User: How does this 78-residue minibinder sit on its target, an alpha/beta hydrolase fold-3 domain-containing protein from Actinomycetes?

Target: MGSITSVTDSTHSTDSTDTGDTGSGPAITIRDAVADGPHGSIPIRVYAPSTGGVHPGFVWNHGGGFVGGDLDMPEADWVSRSLAARGFVVVSVFYRLAVDGVHFPVPSDDVVAAFRWVAAHAAELGIDPDRLAIGGASAGGDLTAGALLRLRDEGGPLPARALLAYPIVHPELPPFTDELAAAVERHSPEDPPFEPAAVREMNLNFAGDEATMADPYAFPGLADPTGLPPVFILNSEVDTLRASGEAFAASLATHGVTVLSLFEPDTQHGHLNRPGEPAARRSLERIVTWLSTPALP

Starting design: MIEERELTSEEFEALLTRLNIRQLEYINPANGPNPIVLVVVDDDGETYEAMFELQPDGTWRLIRETNLDTGETEDFEA

Predicted starting complex, target first:
Amino acid sequence: MGSITSVTDSTHSTDSTDTGDTGSGPAITIRDAVADGPHGSIPIRVYAPSTGGVHPGFVWNHGGGFVGGDLDMPEADWVSRSLAARGFVVVSVFYRLAVDGVHFPVPSDDVVAAFRWVAAHAAELGIDPDRLAIGGASAGGDLTAGALLRLRDEGGPLPARALLAYPIVHPELPPFTDELAAAVERHSPEDPPFEPAAVREMNLNFAGDEATMADPYAFPGLADPTGLPPVFILNSEVDTLRASGEAFAASLATHGVTVLSLFEPDTQHGHLNRPGEPAARRSLERIVTWLSTPALP
Amino acid sequence: MIEERELTSEEFEALLTRLNIRQLEYINPANGPNPIVLVVVDDDGETYEAMFELQPDGTWRLIRETNLDTGETEDFEA
Repeated sequence: MGSITSVTDSTHSTDSTDTGDTGSGPAITIRDAVADGPHGSIPIRVYAPSTGGVHPGFVWNHGGGFVGGDLDMPEADWVSRSLAARGFVVVSVFYRLAVDGVHFPVPSDDVVAAFRWVAAHAAELGIDPDRLAIGGASAGGDLTAGALLRLRDEGGPLPARALLAYPIVHPELPPFTDELAAAVERHSPEDPPFEPAAVREMNLNFAGDEATMADPYAFPGLADPTGLPPVFILNSEVDTLRASGEAFAASLATHGVTVLSLFEPDTQHGHLNRPGEPAARRSLERIVTWLSTPALP
Repeated sequence: MIEERELTSEEFEALLTRLNIRQLEYINPANGPNPIVLVVVDDDGETYEAMFELQPDGTWRLIRETNLDTGETEDFEA
């Protein structure tokens, strides 16, 4: 059984060899489709290797504070293209946003329904159902972790593993370590970190009311995570949301869930949206390694 | 170096939120207990690997530290 240590090795990250894919990488296909859900059709984009056959699958949920983002943002499109070029079938999900009076559980319902739809259509999609993973970034990380809890509790198929990229999973940010407090002072002037009060405000909008802020399906950091599949939490270094990701990693570990948690050096929140920066490419390599590691218990 | 040697789960989670953790890894074992493996940076800027093992009584015990700059390892057997 392979060690997940190679996911963490930043000294052996994908050096200049990733740059060898300057337009000459493996061919992929991309198509728009819809998944069925309780609130109607859910737009999805399917990225697949052109060679056909059966591949590992990955259902991917973008960020955007529950109120923004789409299938075209780099975090959604660049990540999905990159993984498909590495032999995955990727289904990027455009879940309903918490705007115009929409709140939990509607965005959450769409993420769960899209995952179930992909699992039910795995053969048609060219996905090995035993190698189907789920992931999400930022607010999409919250929805993804919530979906893990619902799939565990409602008897649906669990994904084989999960990726949470710079997630939020708590209704309020946990206390900062001294290291994190110091790290966030290093932000670039044009990209100030989210203040704890602003994070709470975004979460309250998603929740729809104060009572829902305590609901563990809305904020999975509040839940007992026992029985979840293996989780990789990939944080941004200079990012207040790292407090949430690190607290969740501790909870996963102490409840017996296989987990890897780290932060990518030299990054700010949402760094997968910046594919021109070396750090985004380093993180992509960690993600490929995580998704490719056989037999995670 | 981490001075805590044996912690309840609540104390251990609190420790994890105080440490300068670069990495946390746990692999749920098929055939026996595995440690939680931390990569931490101490106040002097040195990087350590620390291993905590869950005990039958539900406590977490520090069982090994490795200074990753020197390779030097200390085992803390029960």

Reply: The structures and binding effects are all predictions and may be mistaken. The binder's first strand pairs with a target strand through backbone hydrogen bonds, from binder Leu24 to target Ser261 and from binder Tyr26 to target Val259. Beside this pairing, binder Phe12, Glu13, Leu16, Ile36 and Trp60 cover a target helix at Ala250, Ala253 and Thr254.

User: What happens in the first round, with binder leucine 24 to valine?

Reply: Predicted binding is far weaker. Leu24 bonds to the backbone of target Ser261, whereas the valine variant cannot be placed reliably. Valine suits strands and offers the same backbone, so the likely problem is that its shorter, beta-branched side chain fits poorly here. The start remains the working design.

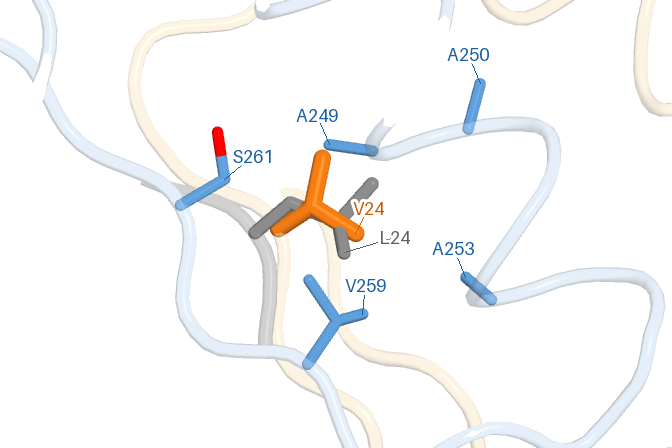
Leucine 24 to valine near target Ala249, Ala250, Ala253, Val259 and Ser261, with the old side chain gray, the new one orange and target residues blue. In every panel, a dashed line is a polar contact in that particular model; the text counts only contacts that most of the models share.

User: What about proline 29 to asparagine?

Reply: It outperforms the start in silico by a wide margin and becomes the working design. Neither residue at this loop position keeps contact with the target. Elsewhere, binder Glu25 now rests on target Leu260, while packing is lost between binder Glu13 and target Thr254 and between binder Ile27 and target Pro297. Removing proline's rigid ring may let the neighboring strand settle, but the contacts alone don't explain the gain.

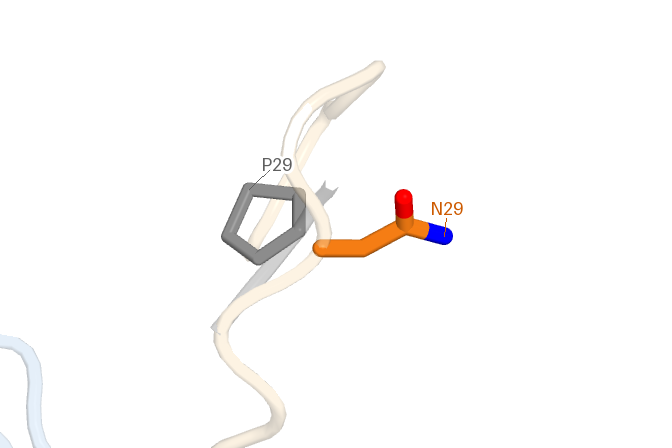
Proline 29 to asparagine, with no target residue close enough to draw.

User: And asparagine 28 to aspartate, with tyrosine 48 to tryptophan?

Reply: Predicted binding is about the same, so neither edit is kept. In the binder's loop, Asp28 retains the hydrogen bond from its backbone to target Thr258 but loses asparagine's packing and hydrogen bond with target Gly256, plausibly because aspartate lacks the amide donor. Binder position 48, in the third strand, makes no lasting contact either way. The bond to Gly256 appears dispensable.

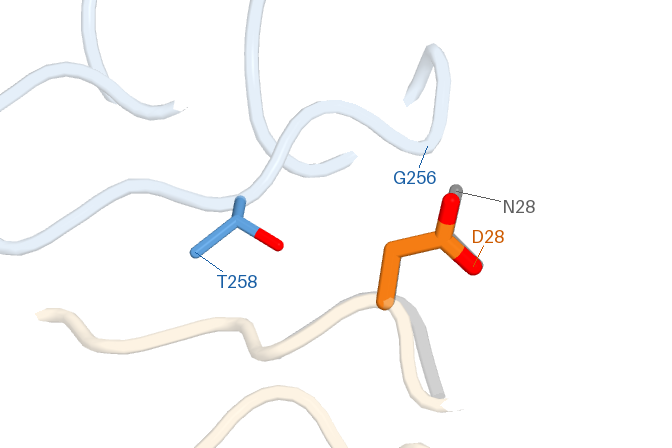
Asparagine 28 to aspartate, beside target Gly256 and Thr258.

User: How does tyrosine 26 to phenylalanine fare with leucine 54 to arginine?

Reply: By the model, the pair is about as likely to bind as the working design, which stays. Like tyrosine, binder Phe26 lies against target Ala253, Gly256 and Val257 and pairs with the Val259 backbone. In the binder's third strand, Arg54 adds a hydrogen bond to the backbone of target Thr254, where leucine has no stable contact, without evident benefit.

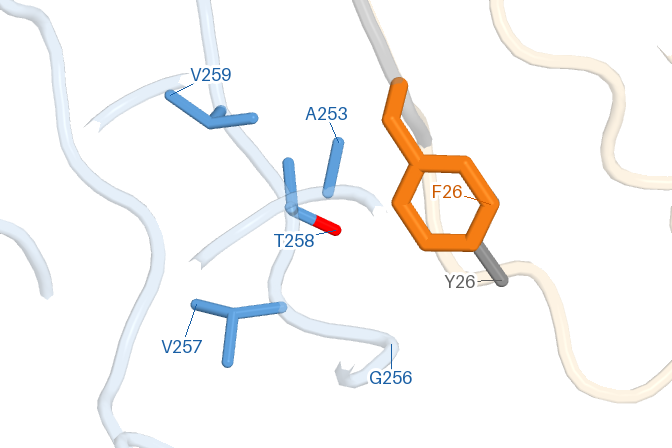
Tyrosine 26 to phenylalanine, with target Ala253 and Gly256 through Val259.

User: Suppose tyrosine 26 to phenylalanine comes with alanine 50 to isoleucine?

Reply: This performs much the same in silico and is set aside. Phe26 again preserves tyrosine's contacts, and binder position 50, in the third strand, doesn't engage the target before or after. Binder Glu13 regains its packing against target Thr254, while binder Ile36 loses touch with target Ala253.

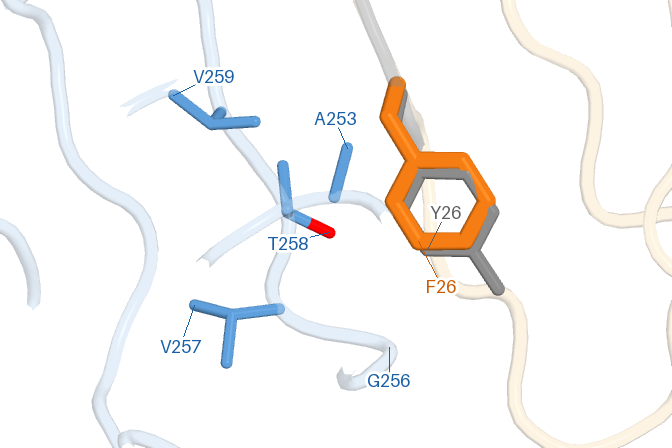
Tyrosine 26 to phenylalanine, among target Ala253, Gly256, Val257, Thr258 and Val259.

User: What does arginine 61 to tyrosine do?

Reply: It leaves predicted binding essentially unchanged, so Arg61 stays. Neither side chain at this position in the binder's fourth strand holds a target contact, which may be why trading a charge for a ring matters little.

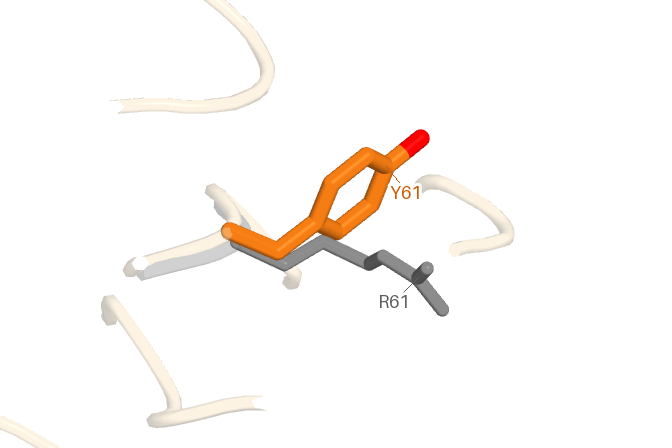
Arginine 61 to tyrosine, with no target residue near enough to show.

User: And serine 9 to proline?

Reply: The variant is about level in silico and isn't carried forward. Ser9, in the binder's first helix, leans on target Thr254, and proline gives up that contact. Binder Glu13 also loses its hydrogen bond to Thr254, and binder Leu16 its packing against target Ala250. The helix seems to tolerate some loosening.

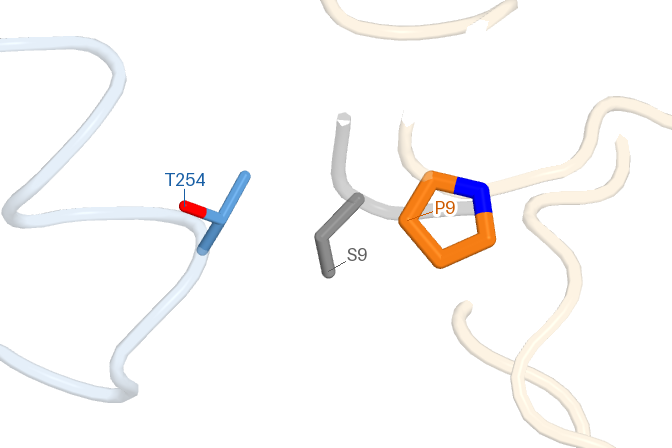
Serine 9 to proline, next to target Thr254.

User: What comes of phenylalanine 12 to arginine plus isoleucine 36 to arginine?

Reply: By the model, this design is far less likely to bind, and both edits are dropped. Phe12 in the binder's first helix covers target Thr254, and Ile36 in its second strand meets target Ala253. With the arginines, no dependable bound arrangement emerges. Burying long, charged side chains against this small-residue patch is probably costly, though the round cannot assign blame to either edit alone.

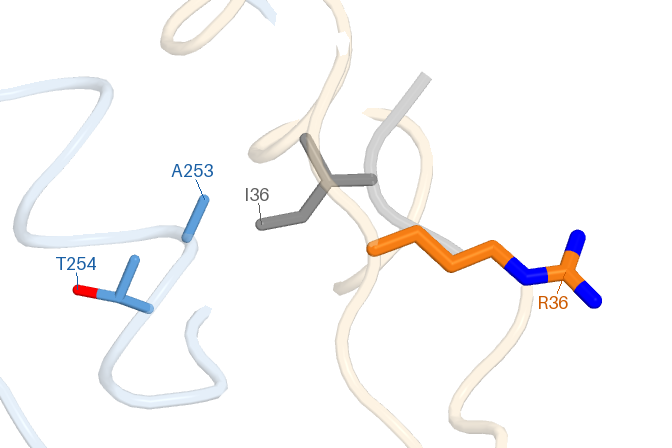
Isoleucine 36 to arginine, with the variant overlaid on the earlier design's pose near target Ala253 and Thr254.

User: How about glutamine 23 to serine with leucine 54 to arginine?

Reply: Predicted binding hardly moves, and the working design stands. Gln23 in the binder's first strand lies across target Leu260 and Leu262, while the shorter serine only grazes Ser261 and Leu262. Binder Arg54 again bonds to the backbone of target Thr254. The effects could offset each other, or both could be small.

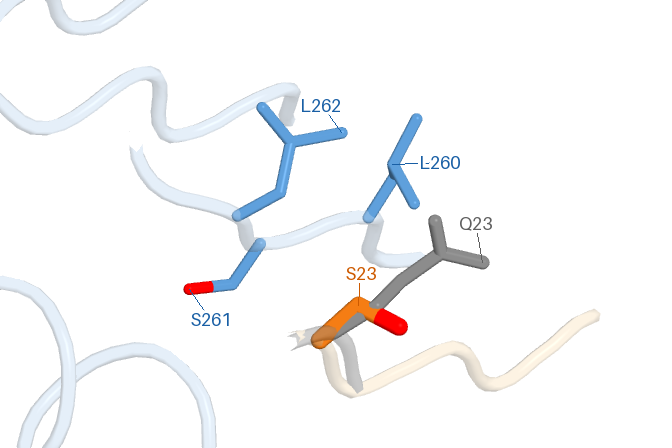
Glutamine 23 to serine, alongside target Leu260, Ser261 and Leu262.

User: What about phenylalanine 12 to leucine with alanine 30 to proline?

Reply: Predicted binding is stronger, and both edits enter the working design. Binder Leu12 keeps the contact with target Thr254, while loop position 30 has no persistent target contact as either residue. Binder Glu13 exchanges its hydrogen bond to Thr254 for packing against target Ala250 and Ser251, and binder Thr17 now reaches target Ala247. The smaller leucine may let the helix reseat, or proline may steady the loop, but their contributions can't be separated.

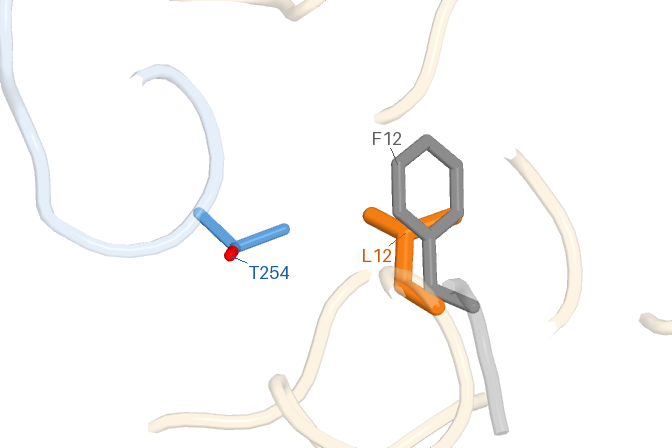
Phenylalanine 12 to leucine, beside target Thr254.

User: And tyrosine 26 to phenylalanine on its own?

Reply: It roughly matches the new working design in silico, so Tyr26 stays. Both rings contact target Ala253, Gly256 and Val257, and the backbone bond to Val259 persists. This suggests that the hydroxyl contributes little.

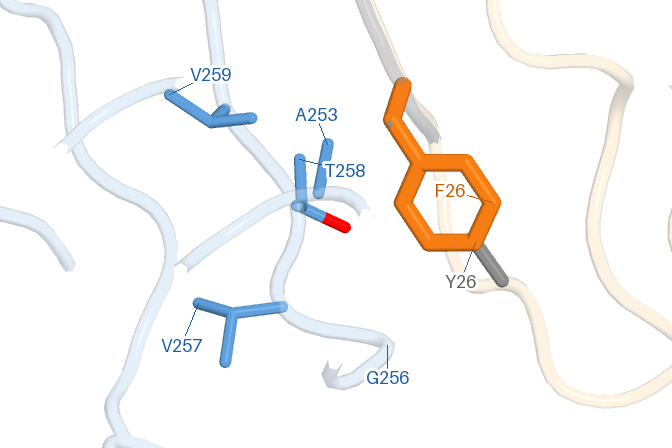
Tyrosine 26 to phenylalanine, shown with target Ala253 and Gly256 through Val259.

User: How does serine 9 to proline fare on this working design?

Reply: By the model, it is about equally likely to bind, and serine is retained. Either residue only brushes target Thr254 here. Binder Trp60 loses its packing against Thr254 at no clear cost.

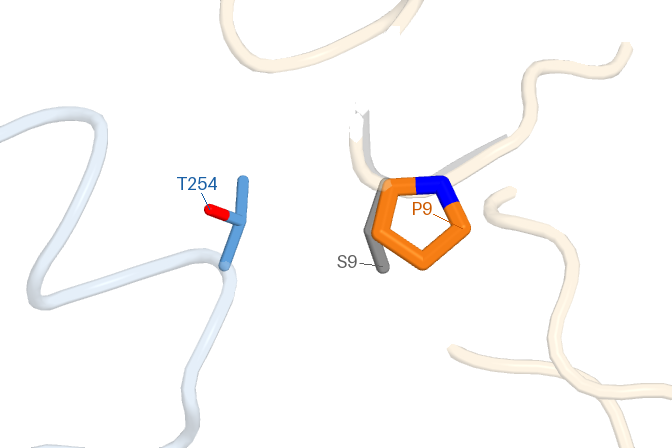
Serine 9 to proline, near target Thr254.

User: What does threonine 47 to glutamate change?

Reply: Predicted binding stays about where it is, and the edit is left out. Neither residue at this site in the binder's third strand touches the target consistently, so the added charge presumably finds no partner there.

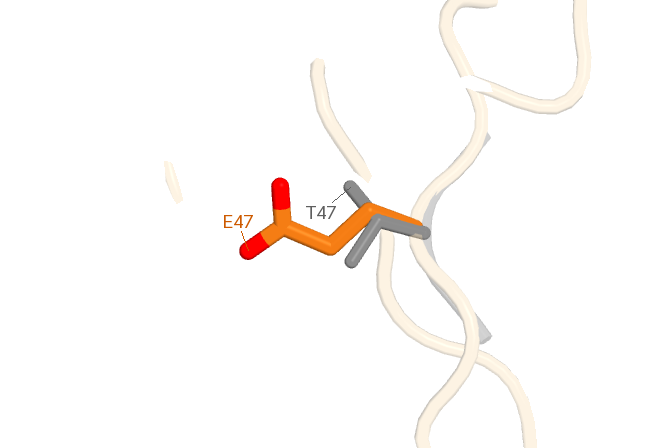
Threonine 47 to glutamate, with no target residue within drawing range.

User: And glutamine 23 to serine alone?

Reply: It performs comparably in silico, so Gln23 remains. Packing across target Leu260 and Leu262 again dwindles to a light touch on Ser261 and Leu262. With no second edit to compensate, that packing appears to matter little.

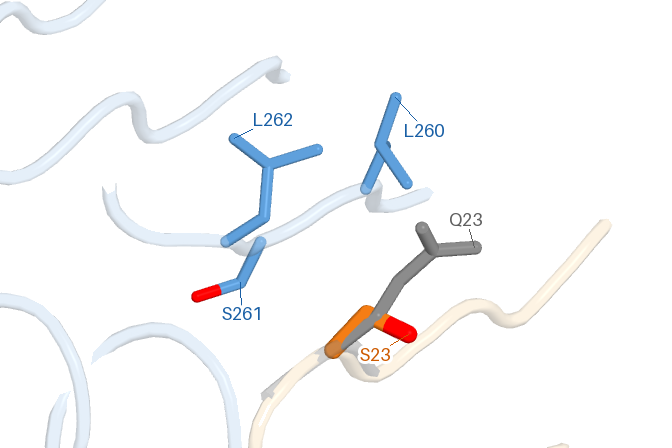
Glutamine 23 to serine, near target Leu260, Ser261 and Leu262.

User: What about threonine 17 to valine?

Reply: Predicted binding is much the same, and Thr17 is kept. From the binder's first helix, both side chains rest against target Ala247. They are similar in shape, which seems to count for more here than threonine's hydroxyl.

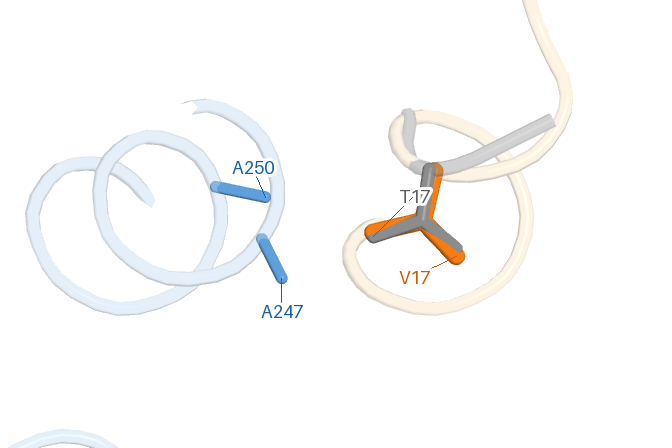
Threonine 17 to valine, with target Ala247 and Ala250.

User: Which design comes out best, and what does this target want from a binder?

Reply: The best carries proline 29 to asparagine, phenylalanine 12 to leucine and alanine 30 to proline. It far outperforms the start in silico, and its interface is modelled with confidence.

Final design: MIEERELTSEELEALLTRLNIRQLEYINNPNGPNPIVLVVVDDDGETYEAMFELQPDGTWRLIRETNLDTGETEDFEA

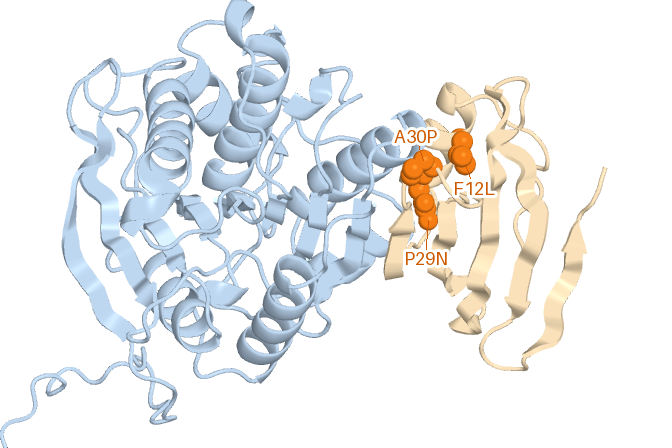
The whole final complex, with the target pale blue, the binder pale orange and side chains that differ from the start as orange spheres.

The predictions favor a binder strand that pairs with target Val259 and Ser261, carrying leucine rather than valine at binder position 24 and either tyrosine or phenylalanine at 26. In the following loop they strongly favor asparagine over proline at 29, although proline is acceptable at 30.

Against the target helix from Ala247 to Thr254, they favor a largely nonpolar binder face of Leu12, Leu16, Ile36 and Trp60, flanked by Glu13 and threonine or valine at 17. Placing arginines at both 12 and 36 is best avoided. Binder positions 9, 23 and 28 tolerate the replacements tried, while the edits at 47, 48, 50, 54 and 61 bring no predicted gain, even where they add a hydrogen bond.